# Tuning a nanobody against a Paenibacillus helicase domain protein

We began with a 120-residue nanobody, modelled against a UvrD-like helicase C-terminal domain-containing protein from Paenibacillus.

Target sequence: MALESPNEFIVLDTFFVQGRGFVFCTTLPEEYEGKISVYNELVFDNHEKYTVIAIERARSSIGLSRNIGILIRGDLKQDKSFYYKKKFKII

Starting nanobody: QVQLQESGGGLVQPGGSLRLSCAASGSISNIHNVGWYRQTPGNQRELVATIVLADFIIYADSLKGRFTISRENAENTVYLQMNSLKPEDTAIYYCKYVLETSGGELIDYWGQGTQVTVSS

Computed backbone of the complex, before any changes:
Amino acid sequence: MALESPNEFIVLDTFFVQGRGFVFCTTLPEEYEGKISVYNELVFDNHEKYTVIAIERARSSIGLSRNIGILIRGDLKQDKSFYYKKKFKII
Amino acid sequence: QVQLQESGGGLVQPGGSLRLSCAASGSISNIHNVGWYRQTPGNQRELVATIVLADFIIYADSLKGRFTISRENAENTVYLQMNSLKPEDTAIYYCKYVLETSGGELIDYWGQGTQVTVSS
């Protein structure tokens, strides 16, 4: 079973974007080869869950960056600062 | 220990352009993100644009295509180029630097704000 793919992500920043909603910023692990899709779920260690509604990647001079923004549906249950360095999985 | 100097605001006619600048001085290291926010009377500060983790840029949806954030690392300066300005862009614009300390904490530094007024 190939269940050993990169499984944990870390929130590196969080923003509210007027007209769009809340965005969690993270960096894809070097060896990450999975896909993150709309309607996947972010699941935090404290059992908070958020639905993905969009994914954006930075583009740099050498290609697509591993830094991404994940737009989620709805409001955060904690202050934005709570999420810094919090770990989550995507299912 | 960090001071931010904003400049470039003012009065401009609809359709005009302004370039905001924010120079940071003091003990500048480990910039986590840097960006621009704006505030109108009676409302909370809202994100305009930010550069996160050196290369990831986020813009407010309503501003897409009209505003461009950039930064000059050698002088610790961030810019906001504002084109095709509309009356609804009238606000106080604030720059924000977020630095990570050696202890792993994020600390916010805000400028004092610069007024942008778009009026005929």

Numbering runs sequentially along each chain, not by an antibody scheme. CDR2 lay across the target's strands around Phe15 and Cys25, CDR1 met target Leu12 and Asp13, and CDR3 reached target Tyr84 and Lys85. Every structure and binding verdict here came from prediction, not measurement. Each trial mutated the working design, the best nanobody so far, and was compared with it.

## Ala54Lys + Ile58Leu

In CDR2, Ala54 had no steady contact and Ile58 rested on target Phe15. The pair gave a better predicted binder and became the working design. Leu58 added target Val17 and Val23, while Lys54 stayed unengaged. Wider hydrophobic coverage may have helped, but neither mutation was isolated.

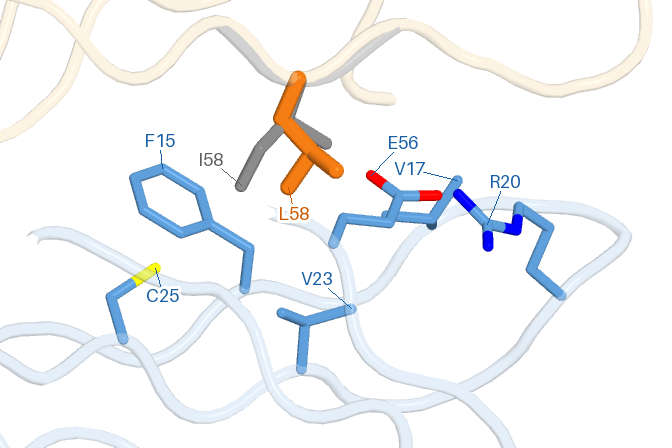
Ile58Leu near target Phe15, Val17 and Val23, with the old side chain gray, the new one orange and target residues blue. Only one of the repeated predictions is pictured each time, with dashes for its possible hydrogen bonds; the text follows the consensus of the predictions, so the two can differ.

## Phe56Leu

The nanobody's Phe56 lay against target Cys25, Glu56, Asn67, Ile68 and Gly69. Leucine made a far better predicted binder, and we kept it. It touched only Cys25, Glu56 and Ile68, but nanobody Leu53 gained target Cys25 and Thr26. The smaller side chain probably let its neighbor settle in.

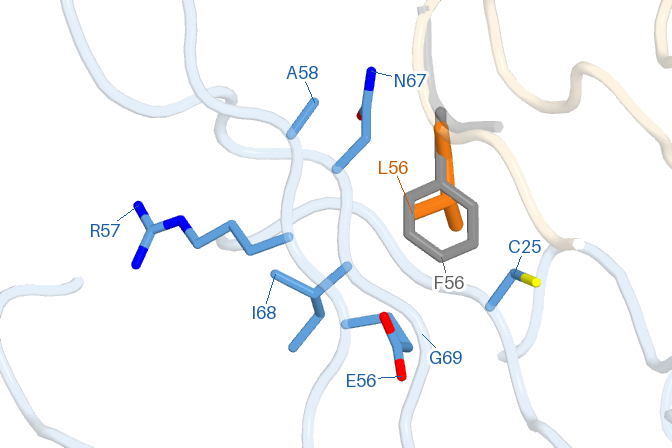
Phe56Leu beside target Cys25, Glu56 and Ile68.

## His32Asn + Asn33Arg + Ile57Thr

In CDR1, His32 hydrogen-bonded to target Asp13 and the Leu12 backbone, while Asn33 bonded to Asp13 and touched Phe15. CDR2's Ile57 had no steady partner. The result was a better predicted binder, so all three mutations went forward. Asn32 preserved the hydrogen bonds, Thr57 stayed free, and Arg33 formed a salt bridge with Asp13 while still touching Phe15. That charge pairing was a plausible contributor, though this trial could not separate the mutations.

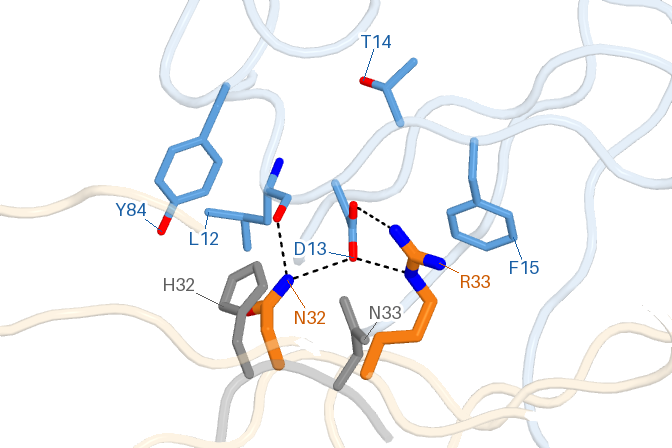
His32Asn + Asn33Arg near target Leu12, Asp13 and Phe15.

## Arg33Tyr + Leu56Asp + Tyr59Glu

Arg33 paired with target Asp13, and Leu56 now leaned on target Glu56, Arg57 and Ile68. Tyr59, also in CDR2, grazed target Val17 and Arg20. This variant was a far poorer predicted binder, with no reliable pose. Losing the salt bridge or putting charge in a leucine's place could each have hurt.

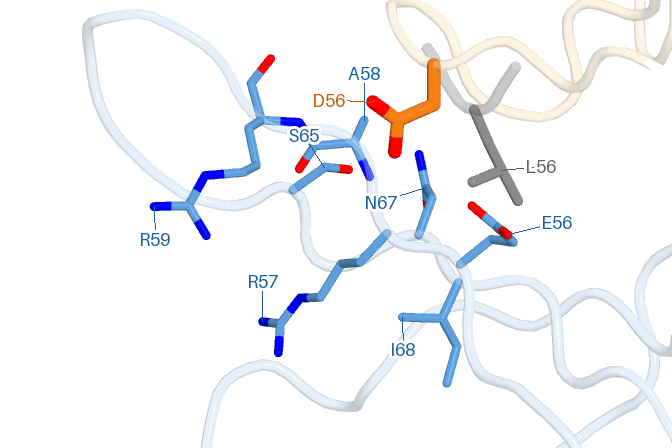
Leu56Asp, laid onto the earlier design's pose, near target Glu56, Arg57 and Ile68.

## Asn32Tyr + Asp55Glu + Leu56Phe

Asn32 bonded to target Leu12 and Asp13, CDR2's Asp55 bonded to target Ser65 and Asn67, and Leu56 touched target Ile68. Together the mutations produced a much poorer predicted binder that could not be placed confidently. All three enlarged a side chain at the interface, so crowding was a reasonable guess.

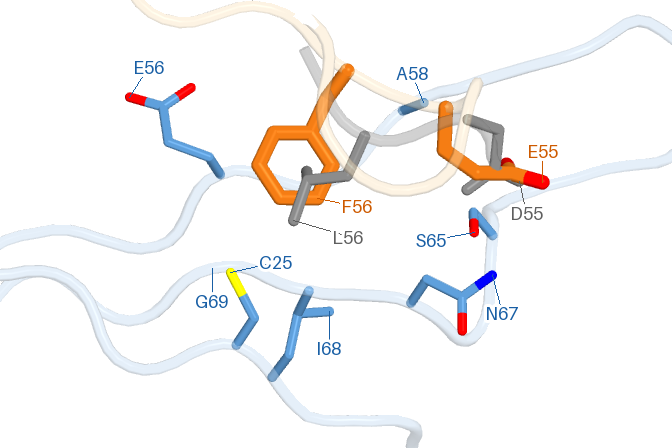
Asp55Glu + Leu56Phe near target Ser65, Asn67 and Ile68.

## Arg33His

Here only Arg33 changed, the residue that paired with target Asp13 and lay on Phe15. Histidine left us with a far poorer predicted binder. It still touched Phe15, but offered Asp13 only a hydrogen bond, and nanobody Asn32 lost its own bond to Asp13. Histidine is shorter and mostly neutral, which suggested that arginine's charge and reach mattered.

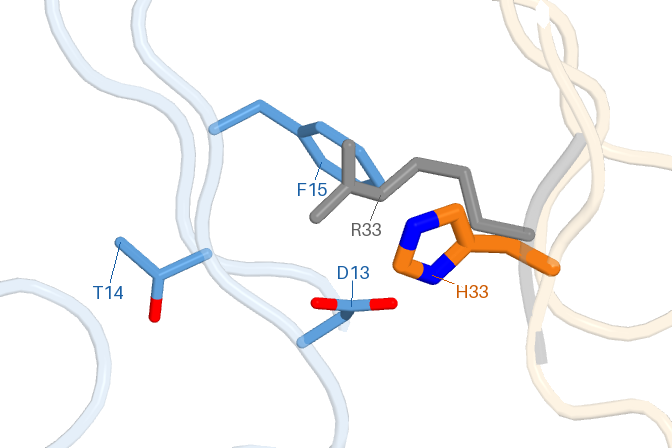
Arg33His beside target Asp13 and Phe15.

## Leu53Thr

Leu53 in CDR2 nestled among target Leu12, Cys25, Thr26 and Asn67, and its backbone hydrogen-bonded to Asn67. The threonine variant was a much poorer predicted binder, without a trustworthy pose. A shorter, more polar side chain presumably could not fill this partly hydrophobic site.

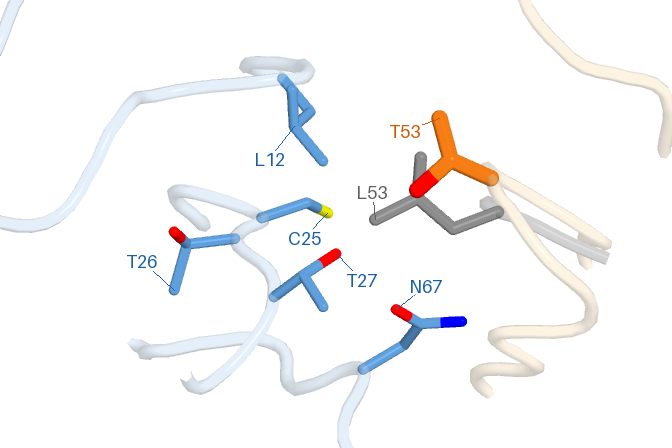
Leu53Thr among target Leu12, Cys25, Thr26 and Asn67.

## Leu58Ile

By now, nanobody Leu58 touched target Val17, Val23 and Glu56. Restoring isoleucine gave an essentially equivalent predicted binder, and the working design kept leucine. Ile58 traded Val23 for Phe15, so this patch seemed to accept either isomer. That also cautioned against crediting Leu58 for the first trial's gain.

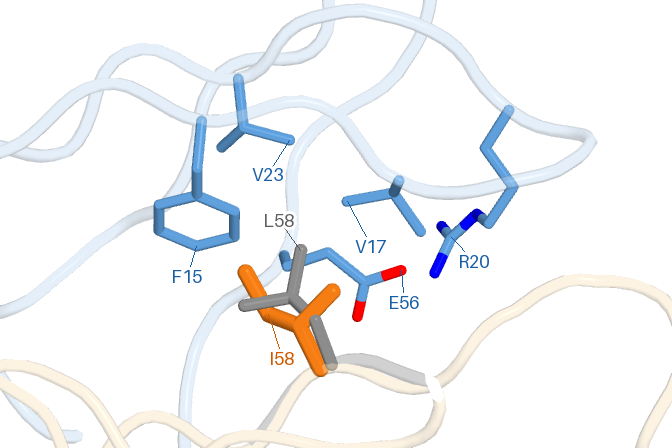
Leu58Ile near target Phe15, Val17 and Val23.

## Leu56Asp

This trial changed only Leu56, which lay against target Glu56, Arg57 and Ile68. Aspartate alone was enough to make a far poorer predicted binder, with no dependable pose. Despite the nearby target Arg57, a carboxylate probably suffered from facing acidic Glu56 and hydrophobic Ile68.

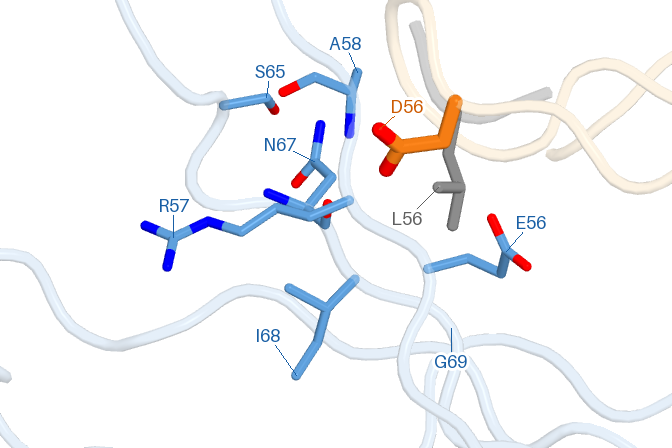
Leu56Asp, laid onto the earlier design's pose, beside target Glu56, Arg57 and Ile68.

## Asn32His + Leu56Phe

Both starting residues returned, replacing Asn32, which bonded to target Leu12 and Asp13, and Leu56, which touched target Glu56, Arg57 and Ile68. What emerged was a far poorer predicted binder. His32 kept the Leu12 bond but merely brushed Asp13. Phe56 spread onto target Cys25, Ala58 and Gly69, while nanobody Leu53 lost Cys25 and Thr26. This mirrored the second trial and suggested that the ring obstructed Leu53, although His32 may have shared the blame.

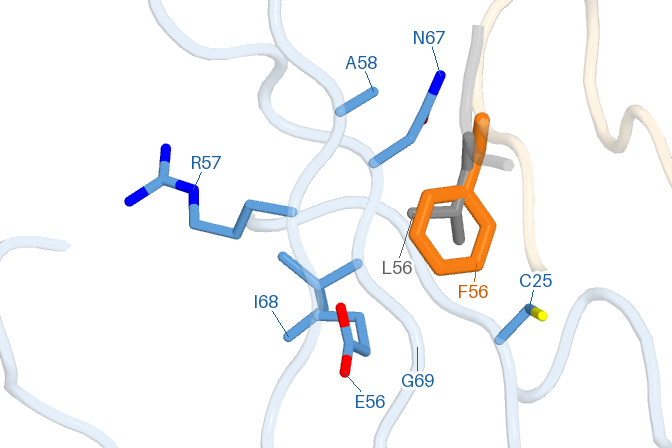
Leu56Phe near target Cys25, Ala58, Ile68 and Gly69.

## Leu106Tyr

In CDR3, Leu106 rested on target Tyr84. With tyrosine there, the nanobody was a poorer predicted binder. Tyr106 kept that contact and hydrogen-bonded to the target's Leu12 backbone, but nanobody Asn32 lost its bond to the same backbone. The new bond apparently displaced an existing one.

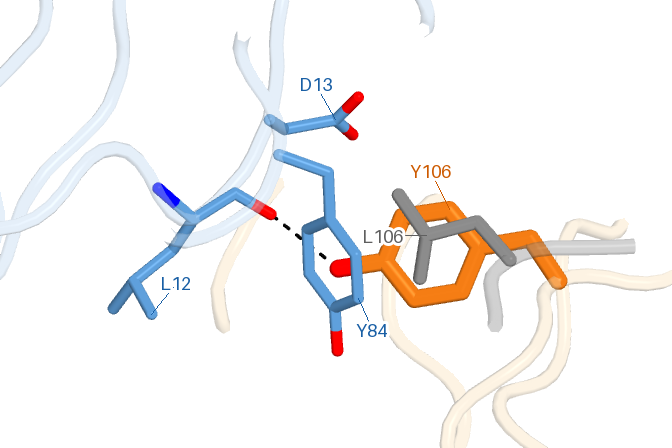
Leu106Tyr near target Leu12 and Tyr84.

## Arg33His + Leu56Ser + Leu106Phe

These mutations replaced Arg33 at target Asp13, Leu56 at target Ile68 and Leu106 at target Tyr84. They yielded a much poorer predicted binder whose placement was uncertain. Arg33His had already been costly alone, so little could be concluded about the other two.

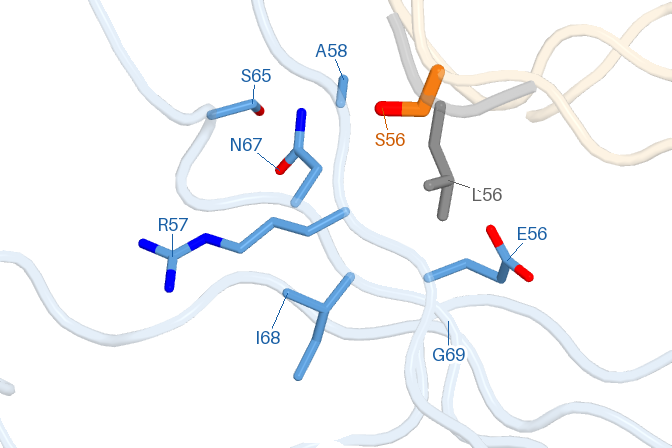
Leu56Ser, laid onto the earlier design's pose, near target Glu56, Arg57 and Ile68.

## Leu58Phe + Tyr59Gly

Leu58 covered target Val17, Val23 and Glu56, while Tyr59 only skimmed target Val17 and Arg20. The combination was a poorer predicted binder. Phe58 added target Phe15 and Gly59 just grazed Val17, but nanobody Leu53 lost target Thr26. Either the ring's bulk or glycine's flexibility might have unsettled CDR2.

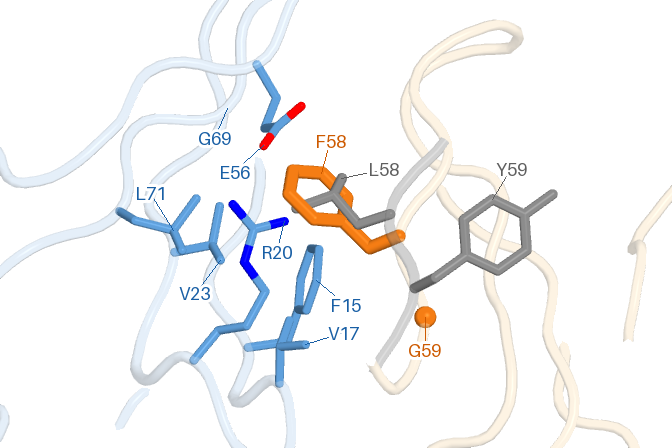
Leu58Phe + Tyr59Gly near target Phe15, Val17, Arg20 and Val23.

## Asn32Arg + Leu58Ile + Glu100Ser

Asn32 bonded to target Leu12 and Asp13, and Leu58 touched target Val17, Val23 and Glu56. CDR3's Glu100 hydrogen-bonded to target Tyr84 and formed a salt bridge with Lys85. A poorer predicted binder resulted. Arg32 kept the Leu12 bond and bonded to Tyr84 in place of Asp13, Ile58 added Phe15, and Ser100 made no lasting contact. Since Leu58Ile alone had been neutral, suspicion fell on the lost salt bridge or on Arg32.

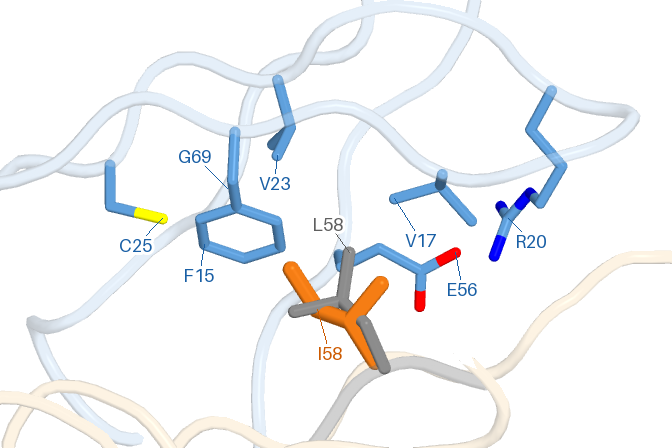
Leu58Ile near target Phe15, Val17, Val23 and Glu56.

## Leu53Ser

We returned to Leu53, seated among target Leu12, Cys25, Thr26 and Asn67. Serine gave a far poorer predicted binder and no credible pose. As with threonine, a small polar group probably left the site underfilled.

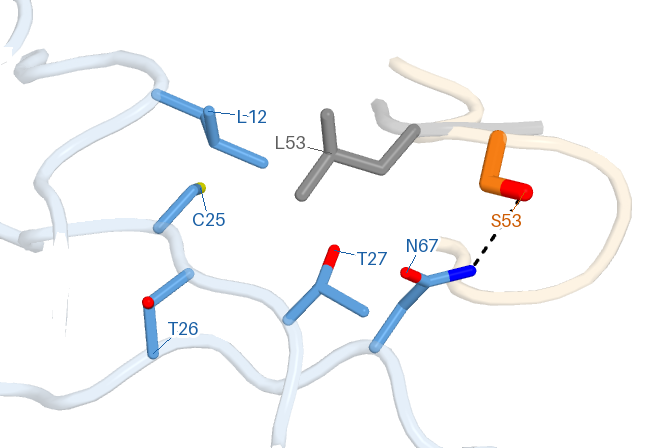
Leu53Ser among target Leu12, Cys25, Thr26 and Asn67.

## Leu53Trp + Tyr59His + Leu106Asn

Leu53 occupied the site beside target Leu12 and Cys25, Tyr59 lightly touched target Val17 and Arg20, and Leu106 lay on target Tyr84. This was a much poorer predicted binder, again lacking a reliable pose. Tryptophan may have overfilled the site, but the accompanying mutations left that unproven.

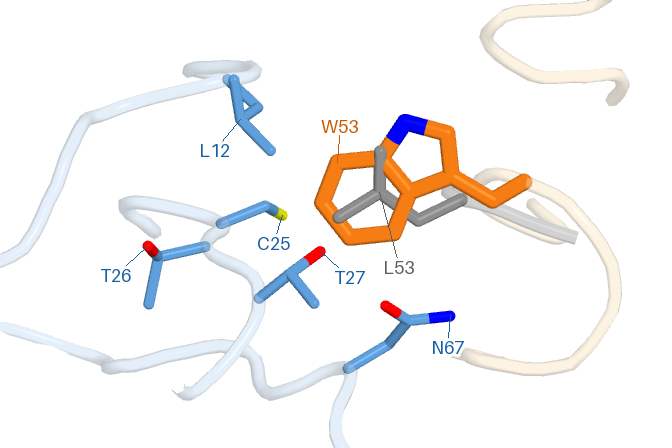
Leu53Trp among target Leu12, Cys25, Thr26 and Asn67.

## What the target wants

The best design came from the third trial and carried His32Asn + Asn33Arg + Ala54Lys + Phe56Leu + Ile57Thr + Ile58Leu. It was a far better predicted binder than the start, with a confidently modelled interface.

Final nanobody: QVQLQESGGGLVQPGGSLRLSCAASGSISNINRVGWYRQTPGNQRELVATIVLKDLTLYADSLKGRFTISRENAENTVYLQMNSLKPEDTAIYYCKYVLETSGGELIDYWGQGTQVTVSS

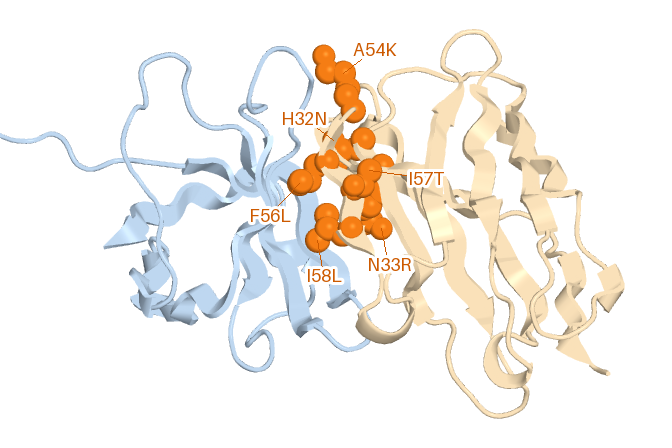
The final complex, with the target pale blue, the nanobody pale orange and side chains that differ from the start as orange spheres.

The predictions favored arginine at nanobody position 33, pairing with target Asp13 beside Phe15. In CDR2 they favored medium-sized aliphatic side chains: Leu53 against target Leu12 and Cys25, Leu56 against target Ile68, and leucine or isoleucine at 58 over target Val17. In CDR3, leucine at 106 suited target Tyr84 better than tyrosine did.

The best model also had polar anchors, with Asn32 at target Leu12 and Asp13, Asp55 at target Ser65 and Asn67, and Glu100 at target Tyr84 and Lys85. These looked worth keeping, though none was mutated alone.

The predictions argued against histidine at nanobody position 33, small polar residues at 53, and aspartate or phenylalanine at 56. Extra contacts from a larger side chain brought no predicted benefit when its neighbors lost theirs.